A nanobody against the nucleotide exchange domain of EF1B

The starting design is a 119-residue nanobody for which the model finds no reliable way of sitting on its target, a DPANN-group protein containing the guanine nucleotide exchange domain of translation elongation factor EF1B beta/delta. Every structure and binding outcome here comes from computation rather than experiment.

Target sequence: MGMAMAVYRIYPEENADLAQLVDEISKIDKVKSVQREPIAFGLEVIKVGILFDDKKDKPEETEEKIRSLAGVREMESLDVTLIS

Starting binder sequence: EVQLVESGGGVVQPGGSLRLSCAASGSIGRVHIMAWYRQAPGKQRELVALIFGGRPIKSADSVKGRFTISRVNAKDTVYLQMNSLRPEDTALYYCYMLKLLLYGSEEYWGQGTLVTVSS

Predicted complex (target, then binder):
Amino acid sequence: MGMAMAVYRIYPEENADLAQLVDEISKIDKVKSVQREPIAFGLEVIKVGILFDDKKDKPEETEEKIRSLAGVREMESLDVTLIS
Amino acid sequence: EVQLVESGGGVVQPGGSLRLSCAASGSIGRVHIMAWYRQAPGKQRELVALIFGGRPIKSADSVKGRFTISRVNAKDTVYLQMNSLRPEDTALYYCYMLKLLLYGSEEYWGQGTLVTVSS
């Protein structure tokens, strides 16, 4: 089984409802973790983990779904790790 | 070795204007937050204005309508335009930058530039 975990940081729009955005991201297929990450002065970003089969799945499809959500200003790839 | 370098401080009369600038002395990669803080004598350091993701998103109520934070596109330079200055704006003004890492963050502070508003 060729499974991989990709980790992203999501930069929300200034007026985004973060609780709603987390909920919407969590419903996307292959998304396995969604965590609000506080940084400074009440500002937050969202860290997202997706789990996919590196032989069958194209993570770009999941990335596009996340990127297209209202309230997502930018998406940064942080890491990709093979799990086994 | 990267340092933040502020400039533009000085002495100004009430109602005057100053423009502060801050730049990193070398490359620090992507910086996620840029801000100006100030500290008046006997007071705690306070946030004046902040850019997150390239857009201004916070400023102190006491400076709204008078101070504007901005950045130069494609540069690690941040400005603070200060208009209609008041004696209570007298403070040491610090540049701040935050870089997010995969785990944790790195903070950068300048040494400060003094603004004195005196009648």

Numbering runs sequentially along each chain, not by an antibody scheme. Each candidate is made from the best design so far, called the template, and compared with it.

In the first candidate, with asparagine in place of the binder's His32 in CDR1 and arginine in place of Phe52 in CDR2, the predicted interaction is weakened. Neither design has a dependable placement, so contacts cannot explain the difference. The starting design remains the template.

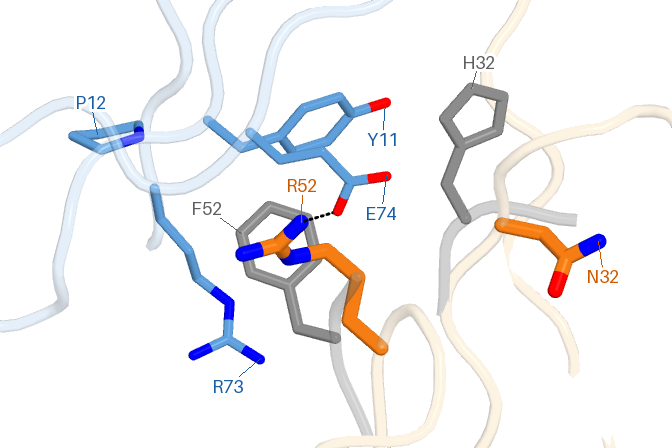
Asn32 and Arg52 near target Tyr11, Arg73 and Glu74, with the old binder overlaid on the new pose (old side chains gray, new orange, target blue). The close-ups each come from a single predicted structure, whose polar contacts are dashed; only those that persist from model to model count as bonds in the text.

With tyrosine in place of Phe52 and leucine in place of Gly53, modelled recognition is far better. The binder now takes a definite position, with Tyr52 against the target's Ile39 and Leu43. Leu53 lies on target Tyr11 and Arg73 and forms a backbone hydrogen bond to the latter. Leucine offers nonpolar surface and a less flexible backbone than glycine, which may help seat CDR2, though the changes are not tested separately. This candidate becomes the template.

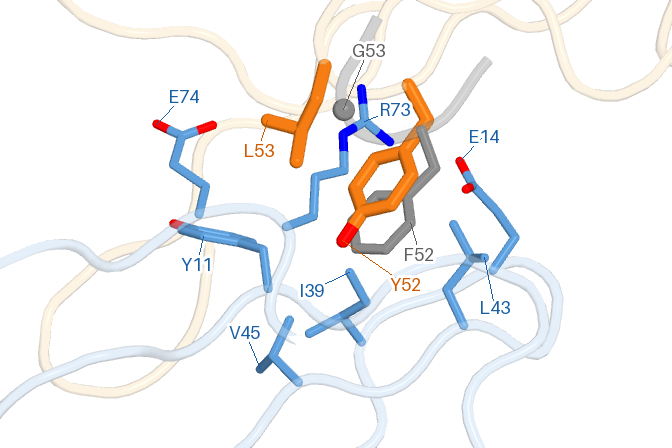
Tyr52 and Leu53 with target Tyr11, Ile39, Leu43 and Arg73.

From what the model says, phenylalanine in place of Leu102 with glutamate in place of Ser105, both in CDR3, likely enhances binding. Phe102 keeps the backbone hydrogen bond to target Lys47 and extends the packing from Leu78 to Val7 and Asp79. Ser105 has no lasting contact, whereas Glu105 rests on target Ile39 and hydrogen-bonds to the backbone of Ala40. Greater reach plausibly helps at either position, and both changes are carried forward.

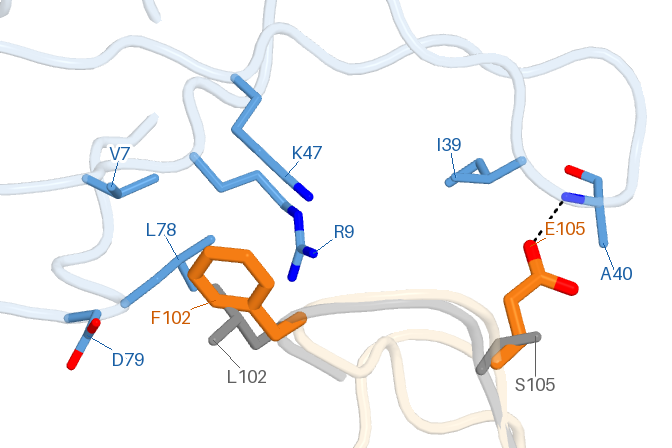
Phe102 and Glu105 with target Val7, Ile39, Ala40 and Leu78.

Where aspartate replaces both His32 and Leu53, isoleucine replaces Tyr52 and tryptophan replaces Leu100 in CDR3, predicted affinity falls steeply. All four original residues touch the target's Tyr11, and His32 hydrogen-bonds to it. The candidate has no reliable placement, perhaps because carboxylates and a bulky indole fit poorly around that ring.

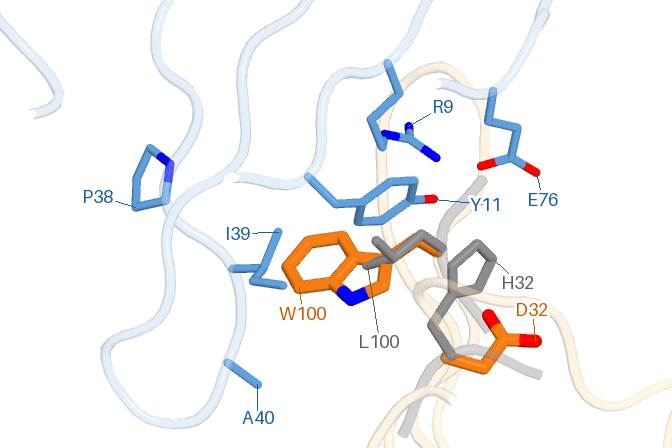
Trp100 and Asp32, overlaid on the template's pose, near target Arg9, Tyr11 and Ile39.

With alanine in place of Met34, leucine in place of both Pro56 and Ile57, and aspartate in place of Glu107, computed binding is better than the template's. Leu57 touches target Leu43 just as isoleucine does, and the other positions make no persistent contact, so the contacts leave the gain unexplained. All four changes enter the template.

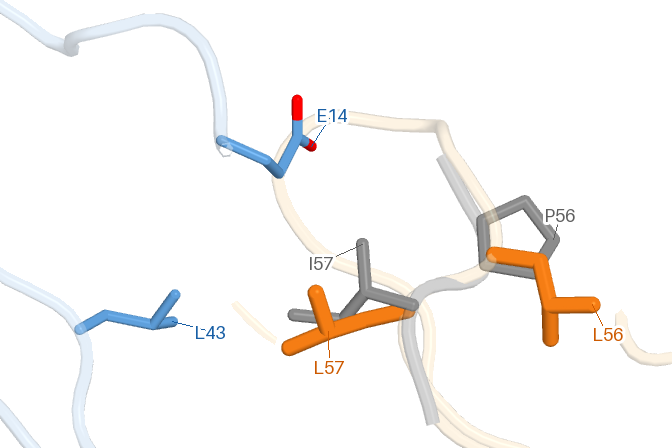
Leu56 and Leu57 with target Glu14 and Leu43.

The next candidate has phenylalanine in place of Leu50 and tyrosine in place of Leu53; predicted binding is greatly diminished. Position 50, in CDR2, still meets target Phe41. Tyr53 keeps target Tyr11 but trades Arg73, hydrogen bond included, for Glu74. Despite some new packing nearby, the binder also loses Tyr52's backbone bond to Arg73 and the salt bridges from Arg30 to target Glu74 and from Arg55 to target Glu13. The larger rings may push the loops out of register.

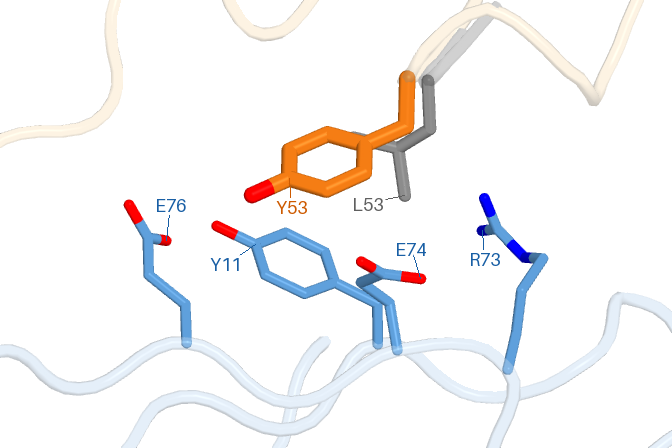
Tyr53 with target Tyr11, Arg73 and Glu74.

With arginine in place of His32, proline in place of Leu50, serine in place of Tyr52 and lysine in place of Tyr96, the modelled interaction is much weakened. No dependable placement remains. In the template, Leu50 and Tyr96 both lie against target Phe41 while Tyr52 covers Ile39 and Leu43, so lost hydrophobic packing is a likely contributor.

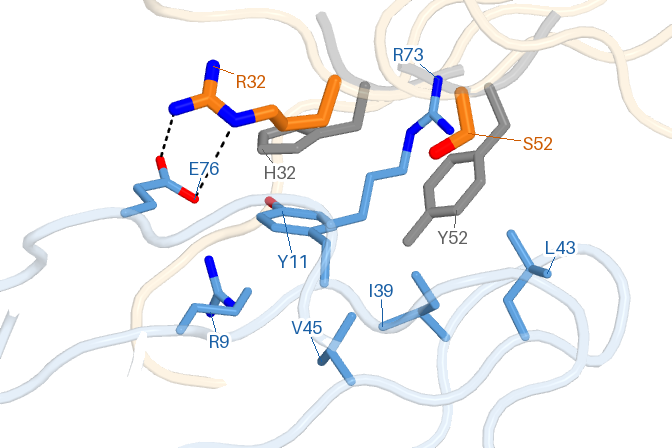
Arg32 and Ser52 with target Tyr11, Ile39 and Leu43.

With asparagine in place of Arg30 in CDR1 and leucine in place of Arg55 in CDR2, predicted recognition is far poorer. Arg30 pairs with the target's Glu74 and Glu76, whereas Asn30 only grazes Glu76. Leu55 still leans on target Arg73 and removes a close approach of like charges, but gives up the bridge to Glu13. The lost ion pairs appear to outweigh that relief.

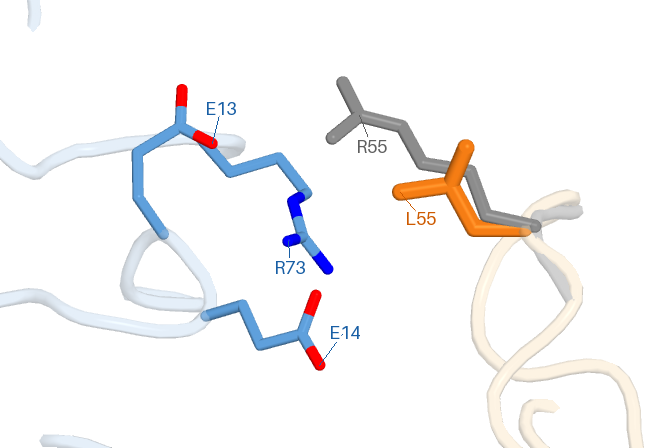
Leu55 with target Glu13, Glu14 and Arg73.

According to the model, serine in place of Arg55 with glycine in place of Leu100 likely diminishes binding severely. The binder's position becomes uncertain. Serine cannot form the salt bridge to target Glu13, and glycine probably leaves a gap where leucine nestles among target Arg9, Tyr11 and Ile39.

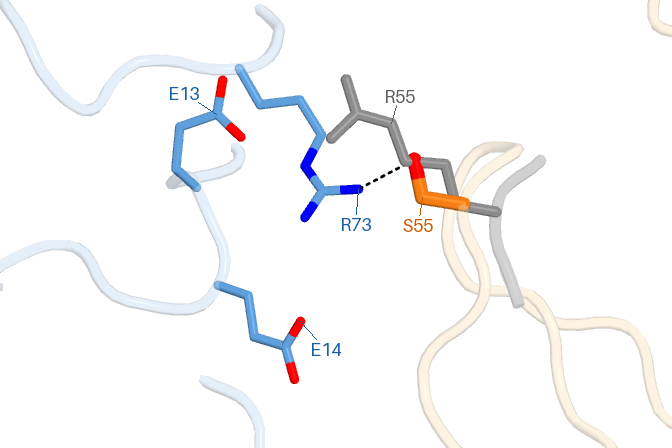
Ser55 with target Glu13, Glu14 and Arg73.

Where glutamate replaces both Arg55 and Leu100, alanine replaces Leu101 and tyrosine replaces Phe102, expected affinity drops sharply. No trustworthy pose emerges. In the template's arrangement, Glu55 would face the like charge of target Glu13, and Glu100 would put a charge where leucine packs. Positions 101 and 102 bond to target Arg9 and Lys47 through the backbone, and their share in the loss is unclear.

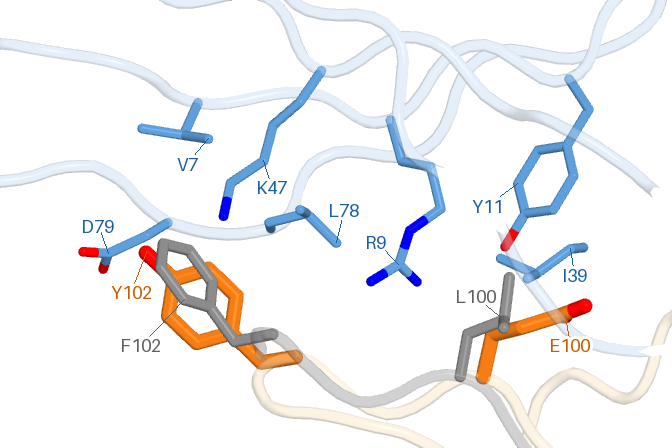
Tyr102 and Glu100 with target Val7, Arg9, Tyr11 and Leu78.

With glutamate in place of Arg30 and serine in place of Leu50, computed binding is far worse than the template's. The charge reversal exchanges salt bridges for probable repulsion from target Glu76. Ser50 still touches target Phe41, as Leu47 and Leu57 now do, but the binder loses Tyr52's packing on Ile39, Leu53's packing on Arg73 and Glu105's bond to Ala40.

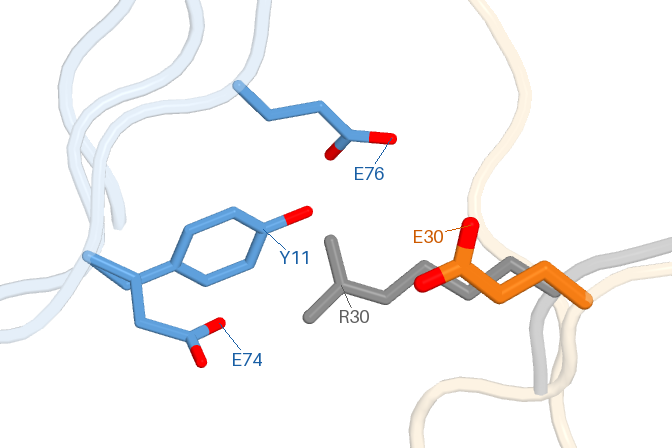
Glu30 with target Tyr11, Glu74 and Glu76.

Another candidate has serine in place of Tyr52, phenylalanine in place of Leu53, aspartate in place of Leu100 and asparagine in place of Tyr103; predicted binding is greatly diminished. The model cannot place it reliably. Tyr103 only brushes target Lys47, so disturbed packing around target Tyr11 and Ile39 is the likelier cause.

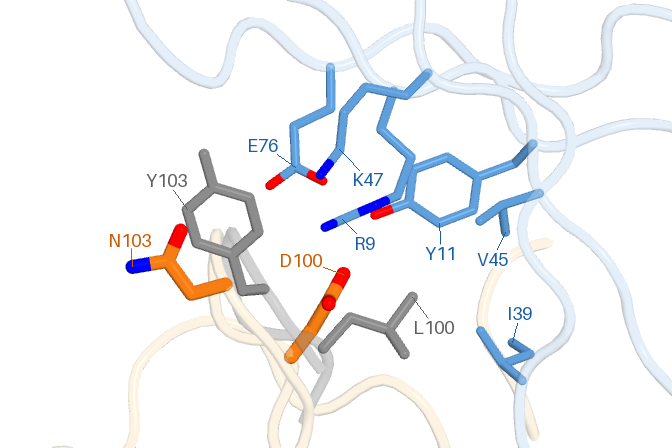
Asp100 and Asn103, overlaid on the template's pose, near target Arg9, Tyr11, Ile39 and Lys47.

With histidine in place of Arg55 and alanine in place of Phe102, the modelled interaction is weakened. His55 stays against target Arg73 without bridging to Glu13. Ala102 retains the backbone bond to target Lys47 but seems too short to reach Val7 and Leu78. The binder's Tyr52 and Leu53 also lose their backbone bonds to Arg73.

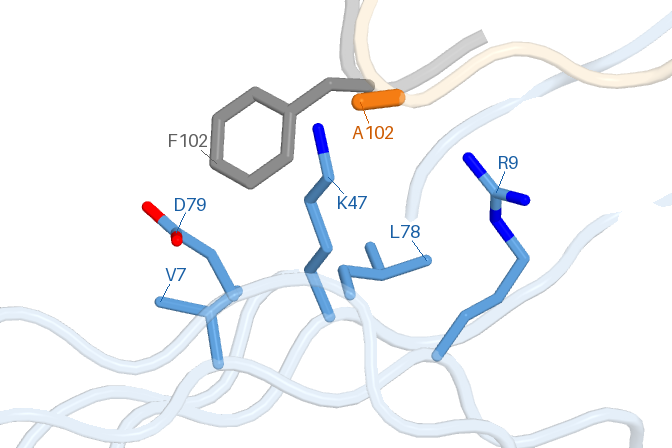
Ala102 with target Val7, Lys47 and Leu78.

By the model's account, leucine in place of Tyr52, phenylalanine in place of Leu53, tyrosine in place of Arg55 and tryptophan in place of Tyr96 together likely cut binding heavily. Trp96 keeps target Phe41, but CDR2 shifts its contacts toward Tyr11 and Glu74, abandoning Ile39, Leu43, the backbone bonds to Arg73 and the Glu13 bridge. The binder's Arg30 loses its bridge to Glu74, and its Ile33 leaves Phe41. New hydrogen bonds from Tyr55 to target Glu74 and from His32 to target Glu76 apparently do not compensate.

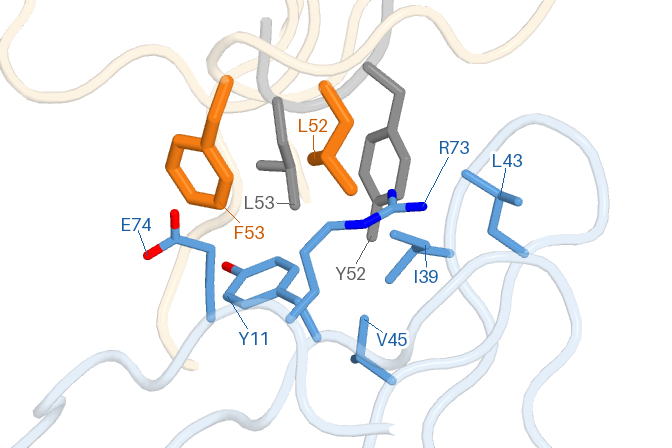
Leu52 and Phe53 with target Tyr11, Ile39, Leu43 and Glu74.

Where lysine replaces Arg30 and aspartate replaces Leu100, predicted affinity plunges. The binder again lacks a credible position. Since lysine preserves the positive charge suited to target Glu74 and Glu76, suspicion falls on the cost of burying aspartate beside target Tyr11 and Ile39, although neither change is isolated.

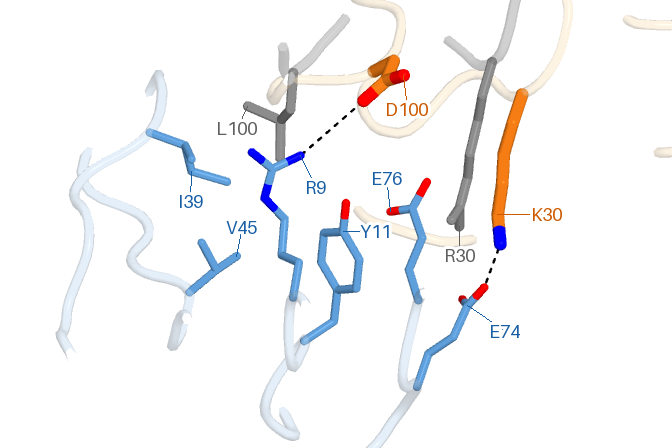
Asp100 and Lys30 with target Tyr11, Ile39, Glu74 and Glu76.

With tyrosine in place of Leu53 and leucine in place of Tyr96, computed binding is far worse than the template's. No firm placement is found. Tyrosine may crowd the space by target Tyr11 and Arg73, while leucine would deprive target Phe41 of an aromatic partner.

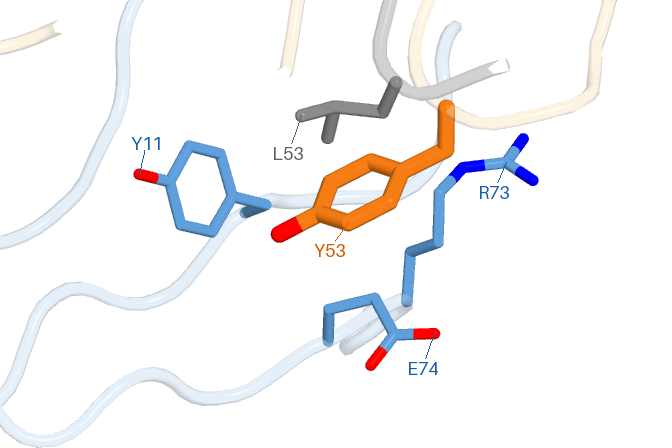
Tyr53 with target Tyr11, Arg73 and Glu74.

The best design overall is the fifth candidate, which carries Ala34, Tyr52, Leu53, Leu56, Leu57, Phe102, Glu105 and Asp107. Its interface is modelled with confidence, and it is predicted to bind far better than the starting design.

Final binder sequence: EVQLVESGGGVVQPGGSLRLSCAASGSIGRVHIAAWYRQAPGKQRELVALIYLGRLLKSADSVKGRFTISRVNAKDTVYLQMNSLRPEDTALYYCYMLKLLFYGEEDYWGQGTLVTVSS

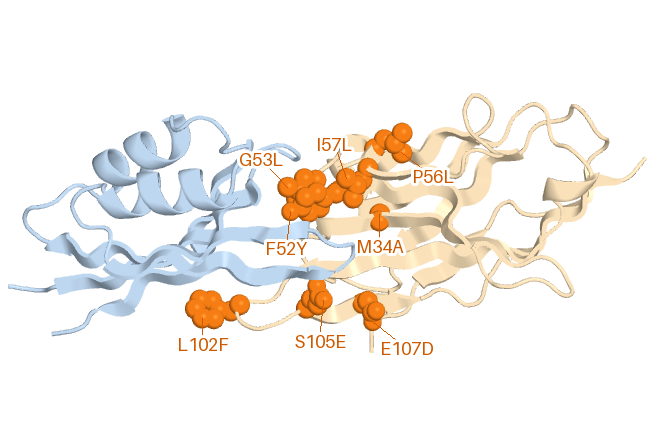
The final complex, with the target pale blue, the binder pale orange and side chains that differ from the start as orange spheres.

The predictions favor a binder that covers the target's strands with nonpolar side chains and meets its glutamates with positive charge, though every candidate combines changes and single preferences remain inferences. At the center, they favor leucines at binder positions 53 and 100 and a hydrogen-bonding His32 around target Tyr11, with Tyr52 across target Ile39 and Leu43. The binder's Ile33, Leu50 and Tyr96 gather around target Phe41, an aromatic ring at 102 covers target Val7 and Leu78, and Glu105 reaches the backbone of target Ala40. Arginine at binder position 30 suits target Glu74 and Glu76, and at 55 it suits Glu13, while backbone hydrogen bonds tie the loops to target Arg9, Lys47 and Arg73.

The predictions disfavor acidic residues in the packed center, aromatic rings at binder position 53, a much larger or smaller residue at 100, and loss of positive charge at 30 or 55. In these models, extra contacts do not make up for displacing the salt bridges and backbone bonds already in place.